Scientist: A lone tryptophan sits among the charged residues and tyrosines of this mostly helical site. The target is a DUF1722 domain-containing protein from Salinicoccus, possibly just one domain of it, and the binder is a nanobody.

The target sequence is: MKERGRIEQLWAHEKYSVMYHSQSHYERIRAALKNEPTFETVVSLIESAKAVPPAQGSMTNAFDHMWGYFKNICNEAEKEQYREMKRAFLSGNIAGATLITFLHHLSEKYEVDYLLQSSLLQSEE

The starting nanobody is: QVQLQESGGGLVQAGGSLRLSCAASGQTSDIETMGWFRQAPGKEREFVALISLLSGSTYYADSVQGRFTISRDNAETTVYLQMNSLKPEDTAVYYCAAAIDLFGTSERAYLYWGQGTQVTVSS

Structure prediction before any mutation:
């Protein structure tokens, strides 16, 4: 149980980074989490996931998942800004780091602690 | 998107039991936690119980500990709330909720909500 608690803290910290890098690794790690893995196994799987160069699709999936926390609480200007930034990202006109910075700002503004502890959002510090 | 459908609510005498069900459909593969909240007339919605879909771990509000049990089916697309030793103060609309992250007792942690099912406990 203490090891499981460490694993869950690690997953909470790294999940969006994993998703950003690779959907297939995200799915493998979730399957492993259901089978009583060791902490070291989960660390190794996360490191393998983060070694995959991120693709536009996996990056977008991570952004949309984090955006879910804001879509029902943010204002209309922020909704429009997310839609426009996502369109620009998908067309290659802005980098993923721009969306990360925006989502980090929203997490601070709306005090979404779960996302503030995410390694993906902390990667720009 | 995820759709949640509650069932099993109704009228019951104090001391009785009810079992609520919540079926999840749609893009359910990313859900990590399912839970139950309730809202009595004139009160804020409050946490009741949660279950992790990754580990099966459960957590309960103090007011229901020992009387309510949350569980899931083998497919993990349906969760249940078994409510025993019901009291008039358990009267509320019960909402099923789902989160894409582990463990949250705050309603802000839950991205998907059902329509609610009424539970009425008569004295």
């Amino acid at each position: 149980m203490k090891e499981r608690g460490r694993i869950e803290q690690l997953w909470a910290h790294e999940k969006y980074s994993v998703m950003y890098h690779s959907q297939s690794h995200y799915e493998r790690i979730r399957a492993a989490l259901k089978n009583e893995p060791t902490f070291e196994t989960v660390v190794s799987l996360i490191e393998s996931a983060k070694a995959v160069p991120p693709a536009q699709g996996s990056m977008t999936n991570a952004f949309d998942h984090m955006w879910g926390y804001f879509k029902n609480i943010c204002n209309e200007a922020e909704k429009e800004q997310y839609r426009e930034m996502k369109r620009a990202f998908l067309s290659g006109n802005i980098a993923g780091a721009t969306l990360i910075t925006f989502l980090h700002h929203l997490s601070e503004k709306y005090e979404v602690d779960y996302l503030l502890q995410s390694s993906l959002l902390q990667s720009e510090e | 998107q995820v759709q949640l459908q509650e069932s099993g609510g109704g009228l019951v005498q104090a001391g009785g039991s009810l079992r609520l069900s919540c079926a999840a459909s749609g893009q359910t593969s990313d859900i990590e936690t399912m839970g139950w909240f309730r809202q009595a007339p004139g009160k804020e919605r409050e946490f009741v119980a949660l279950i992790s879909l990754l580990s099966g771990s459960t957590y309960y509000a103090d007011s229901v500990q020992g009387r309510f049990t949350i569980s899931r089916d083998n497919a993990e697309t349906t969760v249940y709330l078994q409510m025993n030793s019901l009291k008039p103060e358990d009267t509320a609309v019960y909402y099923c909720a789902a989160a894409i992250d582990l463990f949250g007792t705050s309603e802000r942690a839950y991205l998907y909500w059902g329509q609610g099912t009424q539970v009425t406990v008569s004295s």

Colleague: That tryptophan is the target's Trp11, and the binder's Glu32 hydrogen-bonds to it while forming salt bridges with target Lys15 and Arg30. Every structure here, and every gain, loss or unchanged result, is computed rather than measured.

Scientist: What does S55H, in CDR2, do?

Colleague: It ranks far lower than the start. The binder's Ser55 only grazes target Arg4 and Glu8, whereas histidine presses against both. The ring may fit poorly there, but the contacts alone don't explain so large a drop.

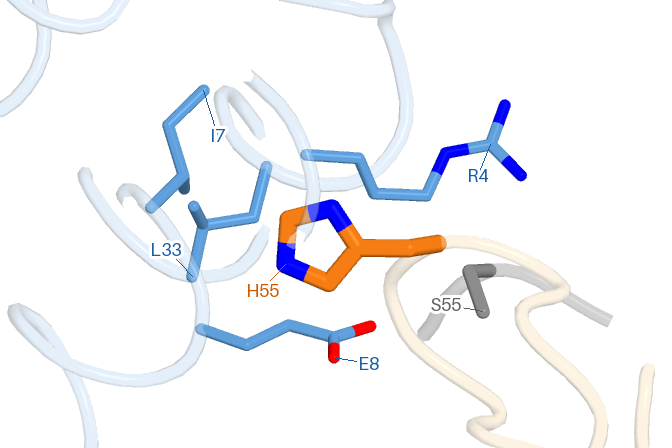
S55H is shown with target Arg4, Ile7, Glu8 and Leu33, with the old side chain gray, the new one orange and the target's residues blue. Throughout, dashed lines are the polar contacts of just the one model drawn; some don't hold up in repeat predictions, and the text doesn't count them.

Scientist: And D101V, in CDR3?

Colleague: It is predicted to destabilize the complex severely. The binder's Asp101 forms a salt bridge with target Lys15 and hydrogen bonds with Tyr16, Tyr69 and Tyr114. Valine's side chain can do neither, which probably explains why the model cannot place this design reliably.

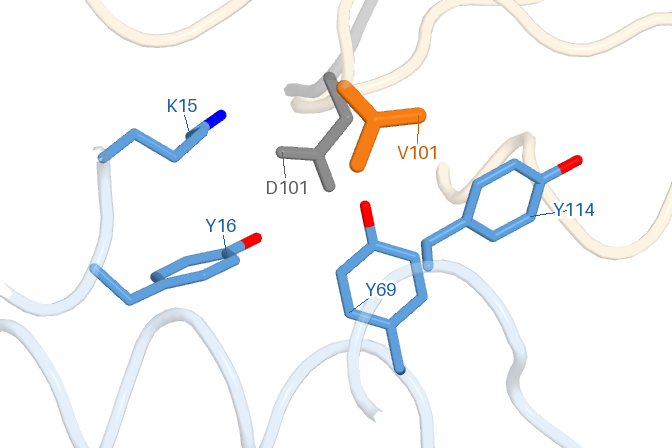
D101V is shown with target Lys15, Tyr16, Tyr69 and Tyr114.

Scientist: How about S52N, in CDR2?

Colleague: The predicted effect is positive, and this becomes the running best. The binder's Ser52 has no consistent partner, while asparagine hydrogen-bonds to target Glu8. Its longer side chain seems to span a gap that serine cannot.

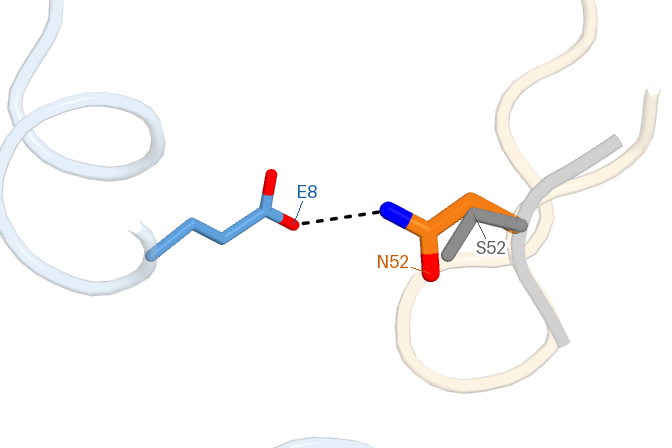
S52N appears beside target Glu8.

Scientist: With that in place, what about D30P+D101N+F103W, across CDR1 and CDR3?

Colleague: It underperforms in silico. Proline still touches target His65 but loses the aspartate's hydrogen bonds to it and Tyr26. Asparagine bonds to target Lys15 and Tyr69, giving up the salt bridge and the bonds to Tyr16 and Tyr114. Tryptophan adds a hydrogen bond to target Glu8. The polar losses plausibly outweigh that gain, though no swap is isolated.

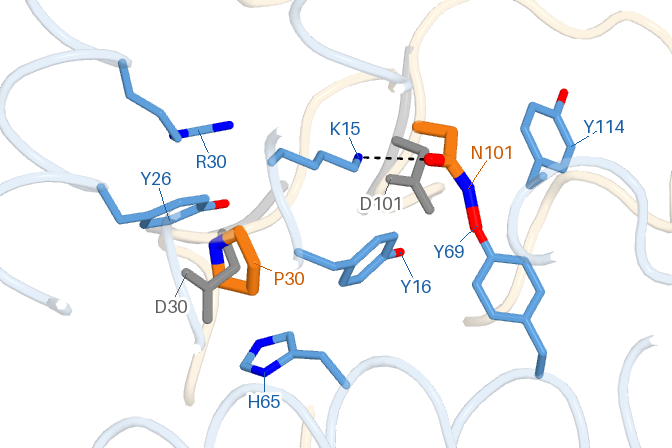
D101N and D30P are shown with target residues including Lys15, Tyr26, His65 and Tyr69.

Scientist: What happens with I31E+R108Y+L111N, in the same two loops?

Colleague: That design is far less likely to bind, by the model, and its placement is uncertain. In the running best, the binder's Ile31 bonds through its backbone to target Arg30, Arg108 brushes target Tyr110 and Glu111, and Leu111 rests against target Gly68 and Tyr69. Making two hydrophobic positions polar may be costly, but any of the swaps could be responsible.

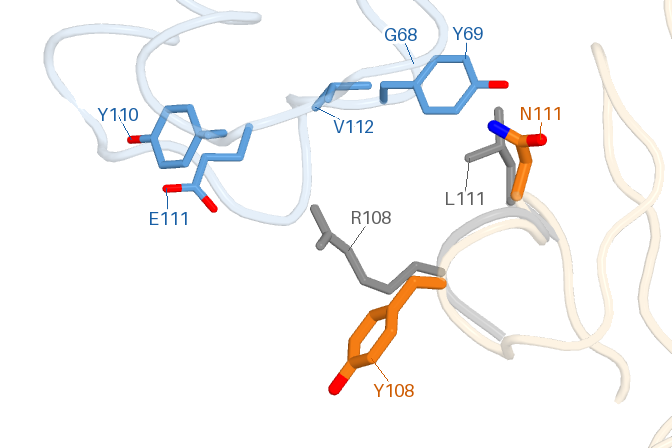
L111N and R108Y are laid onto the earlier design's pose, near target Gly68, Tyr69, Tyr110, Glu111 and Val112.

Scientist: And D30Y+L54G, in CDR1 and CDR2?

Colleague: It ranks far lower, with no dependable bound arrangement. Tyrosine puts a bulky ring where the binder's Asp30 bonds to target Tyr26 and His65. Glycine removes the side chain that lies against target Leu33 and Lys34. Crowding, lost packing or both could account for the result.

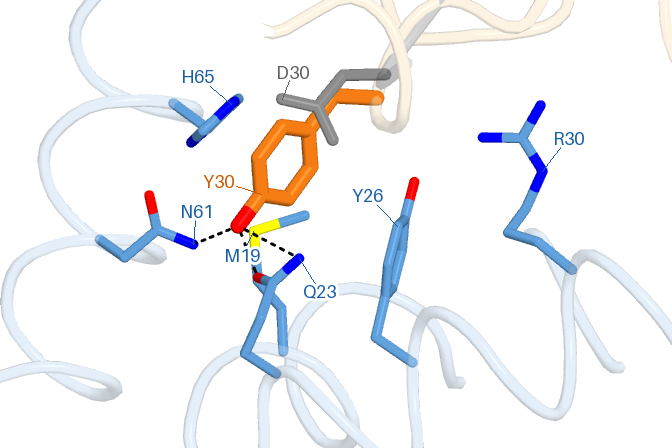
D30Y is shown with target residues including Tyr26, Arg30 and His65.

Scientist: What does S55L+L111F give, in CDR2 and CDR3?

Colleague: It outperforms the running best in silico, and both swaps are carried forward. Where serine hardly reaches, the binder's Leu55 nestles against target Arg4, Ile7, Glu8, Leu33 and Pro37, and nearby binder Ser57 gains a hydrogen bond to Glu8. The binder's Phe111 keeps the contacts with target Gly68 and Tyr69. Filling the partly hydrophobic patch around Ile7 is an appealing explanation, but the credit belongs to the pair.

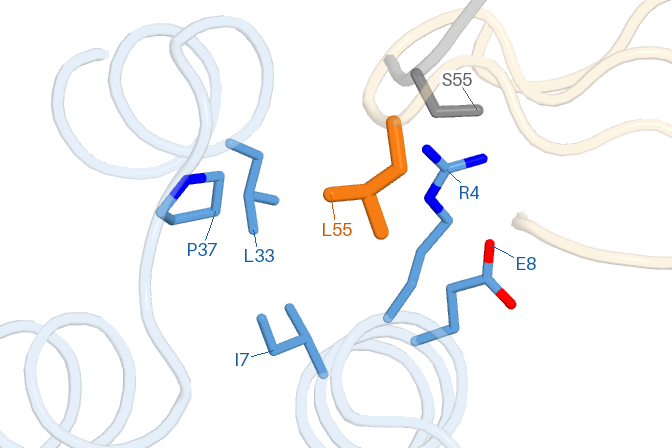
S55L is shown with target Arg4, Ile7, Glu8, Leu33 and Pro37.

Scientist: How does L102I+F103L+G104V fare, all within CDR3?

Colleague: It is predicted to stabilize the complex and becomes the running best. Isoleucine preserves leucine's contacts with target Glu8 and Trp11. The binder's Phe103 and Gly104 have no steady partners in the previous best, but now Leu103 meets target Glu8 and Gln9, and Val104 meets target Tyr114. Together they probably bury more surface.

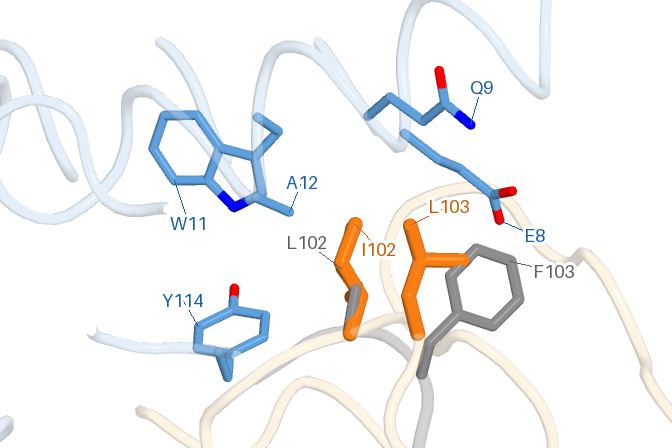
L102I and F103L appear with target Glu8, Gln9, Trp11, Ala12 and Tyr114.

Scientist: What about S57H+D101I, in CDR2 and CDR3?

Colleague: The predicted effect is strongly negative. Histidine keeps the hydrogen bond to target Glu8 and leans against it and Arg4. Isoleucine still touches target Tyr69 and Tyr114, but the aspartate's salt bridge and hydrogen bonds vanish. Given D101V, I suspect that loss most, since these tyrosines seem to need a partner for their hydroxyls.

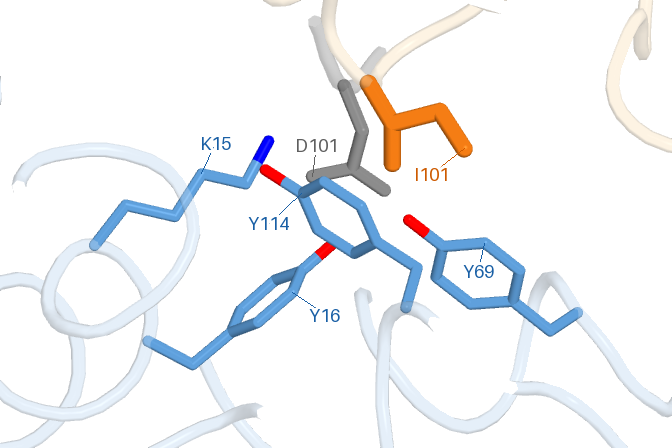
D101I is shown with target Lys15, Tyr16, Tyr69 and Tyr114.

Scientist: And S29T, in CDR1?

Colleague: It ranks about level, so serine stays. Both residues bond to target Arg30 through the backbone, which probably makes the extra methyl group unimportant.

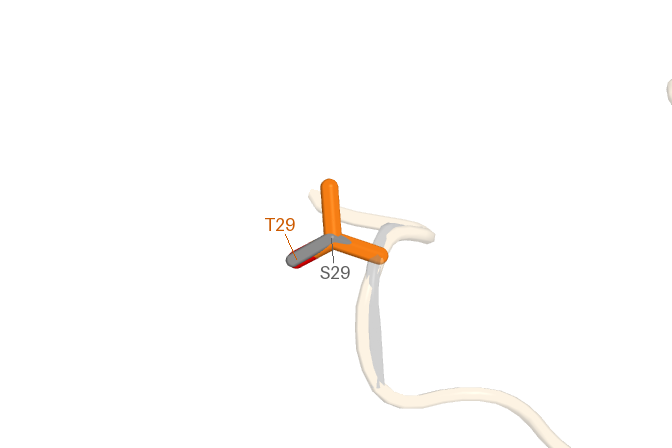
S29T is shown with no target residue close enough to be drawn.

Scientist: What comes of L55V+F111E?

Colleague: It underperforms badly in silico. The shorter valine reaches target Arg4 and Glu8 but loses Ile7, Leu33 and Pro37. Glutamate leaves target Gly68 and Tyr69 for a salt bridge with Lys71. Apparently the new charge pair cannot repay the packing lost in both places.

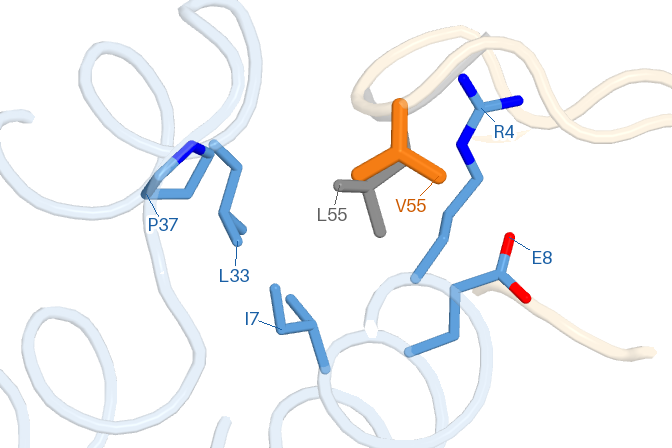
L55V appears with target Arg4, Ile7, Glu8, Leu33 and Pro37.

Scientist: How about S57T?

Colleague: The predicted effect is neutral, and the swap is not kept. Threonine retains a hydroxyl and the hydrogen bond to target Glu8. Its added contact with Arg4 and Glu8 brings no evident benefit.

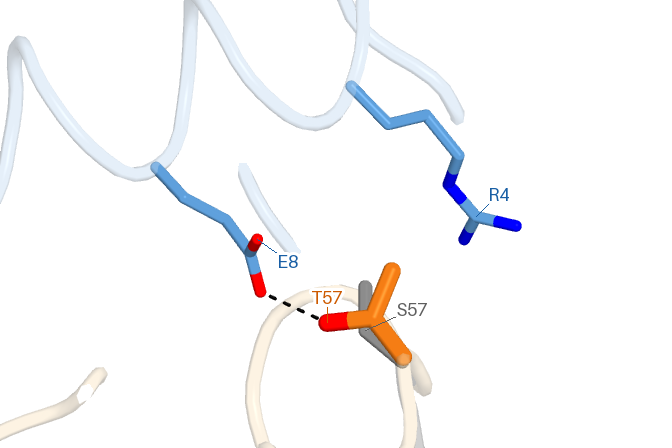
S57T is shown beside target Arg4 and Glu8.

Scientist: And D30N+L55R?

Colleague: By the model, it is much less likely to bind. Asparagine keeps the hydrogen bonds to target Tyr26 and His65, though it sits less snugly against His65. Arginine retains most of leucine's contacts and bonds to the backbone of target Leu33, but loses Pro37 and brings positive charge close to Arg4. Repulsion is a plausible cause, although removing the charge of the binder's Asp30 may also matter.

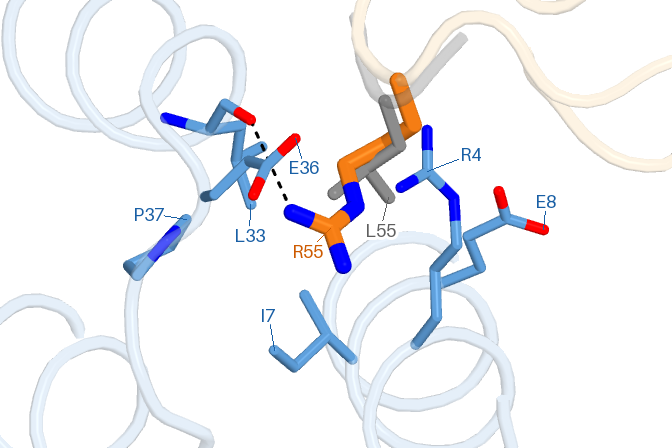
L55R is shown with target Arg4, Ile7, Glu8, Leu33, Glu36 and Pro37.

Scientist: What does E32D+L54H do, in CDR1 and CDR2?

Colleague: It is predicted to destabilize the complex greatly, leaving no trustworthy pose. Aspartate keeps the charge but may be too short to reach target Trp11, Lys15 and Arg30 as glutamate does. Histidine puts a polar ring where leucine lies against target Trp11, Arg30, Leu33 and Lys34. The two effects can't be separated.

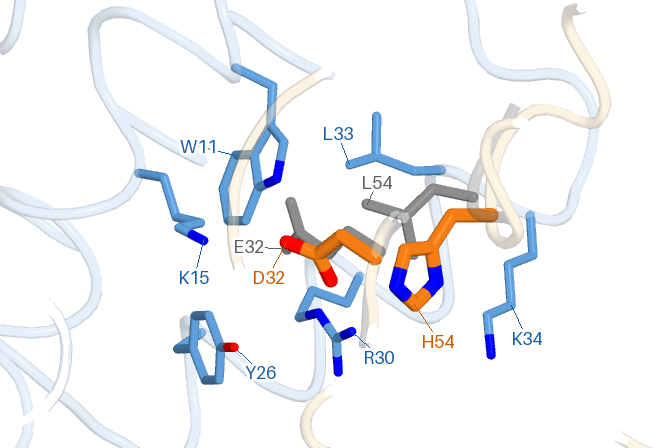
E32D and L54H are laid onto the earlier design's pose, with target residues including Trp11, Lys15, Arg30, Leu33 and Lys34.

Scientist: What about I31L?

Colleague: It performs much the same in silico, so isoleucine remains. The hydrogen bond to target Arg30 survives, as one would expect of a backbone contact when the side chains are so similar.

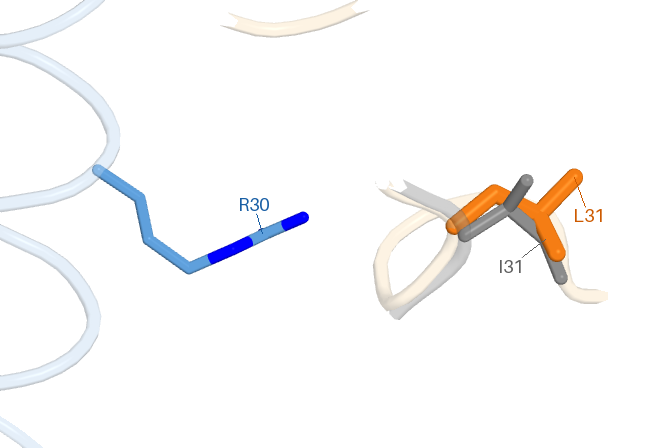
I31L appears beside target Arg30.

Scientist: And F111D?

Colleague: It ranks far lower. Phenylalanine covers target Gly68 and Tyr69, whereas aspartate finds no lasting partner. Over in CDR1, the binder's Asp30 also loses its bonds to target Tyr26 and His65. Glycine leaves the helix backbone exposed beside the tyrosine ring, a surface that probably suits a large nonpolar side chain better than a small charged one.

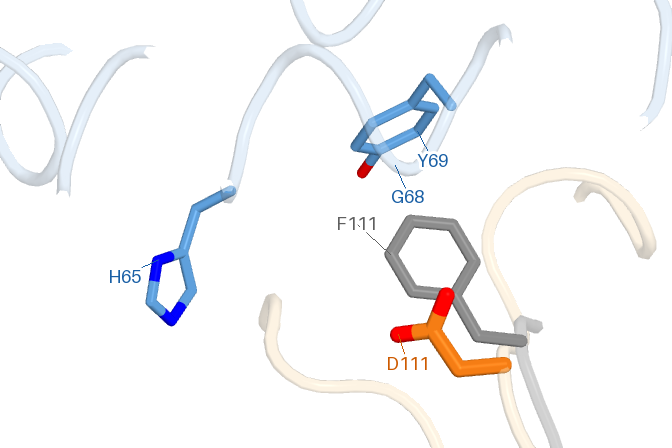
F111D is shown with target His65, Gly68 and Tyr69.

Scientist: Which design comes out best overall?

Colleague: The one carrying S52N+S55L+L102I+F103L+G104V+L111F. It ranks far higher than the start, and its interface is predicted with confidence.

Its sequence is: QVQLQESGGGLVQAGGSLRLSCAASGQTSDIETMGWFRQAPGKEREFVALINLLLGSTYYADSVQGRFTISRDNAETTVYLQMNSLKPEDTAVYYCAAAIDILVTSERAYFYWGQGTQVTVSS

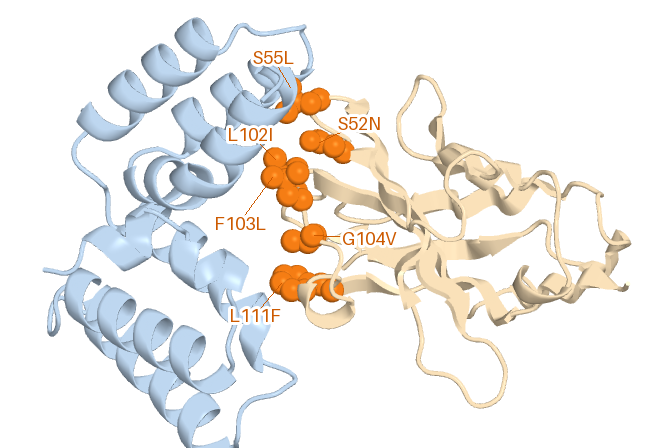
The whole final complex is shown with the target pale blue, the binder pale orange and the side chains that differ from the start as orange spheres.

Scientist: So what does this target want from a binder?

Colleague: The predictions favor acidic anchors with hydrophobic packing around them. The clearest anchor is the binder's Asp101, facing target Lys15 and the neighboring tyrosines. Binder Glu32 and Asp30 also look worth keeping, though that evidence comes from combined swaps. For packing, the favored binder has leucines at 54 and 55 around target Leu33, aliphatic residues at 102 to 104, and a large hydrophobe such as phenylalanine at 111. Target Glu8 suits hydrogen-bond donors, with asparagine at binder position 52 and serine or threonine at 57. Positions 29 and 31 tolerate conservative swaps.

The predictions argue against a nonpolar residue at 101, an acid at 111 and histidine at 55, and, less certainly, against replacing Leu54 or making Leu55 shorter or positively charged.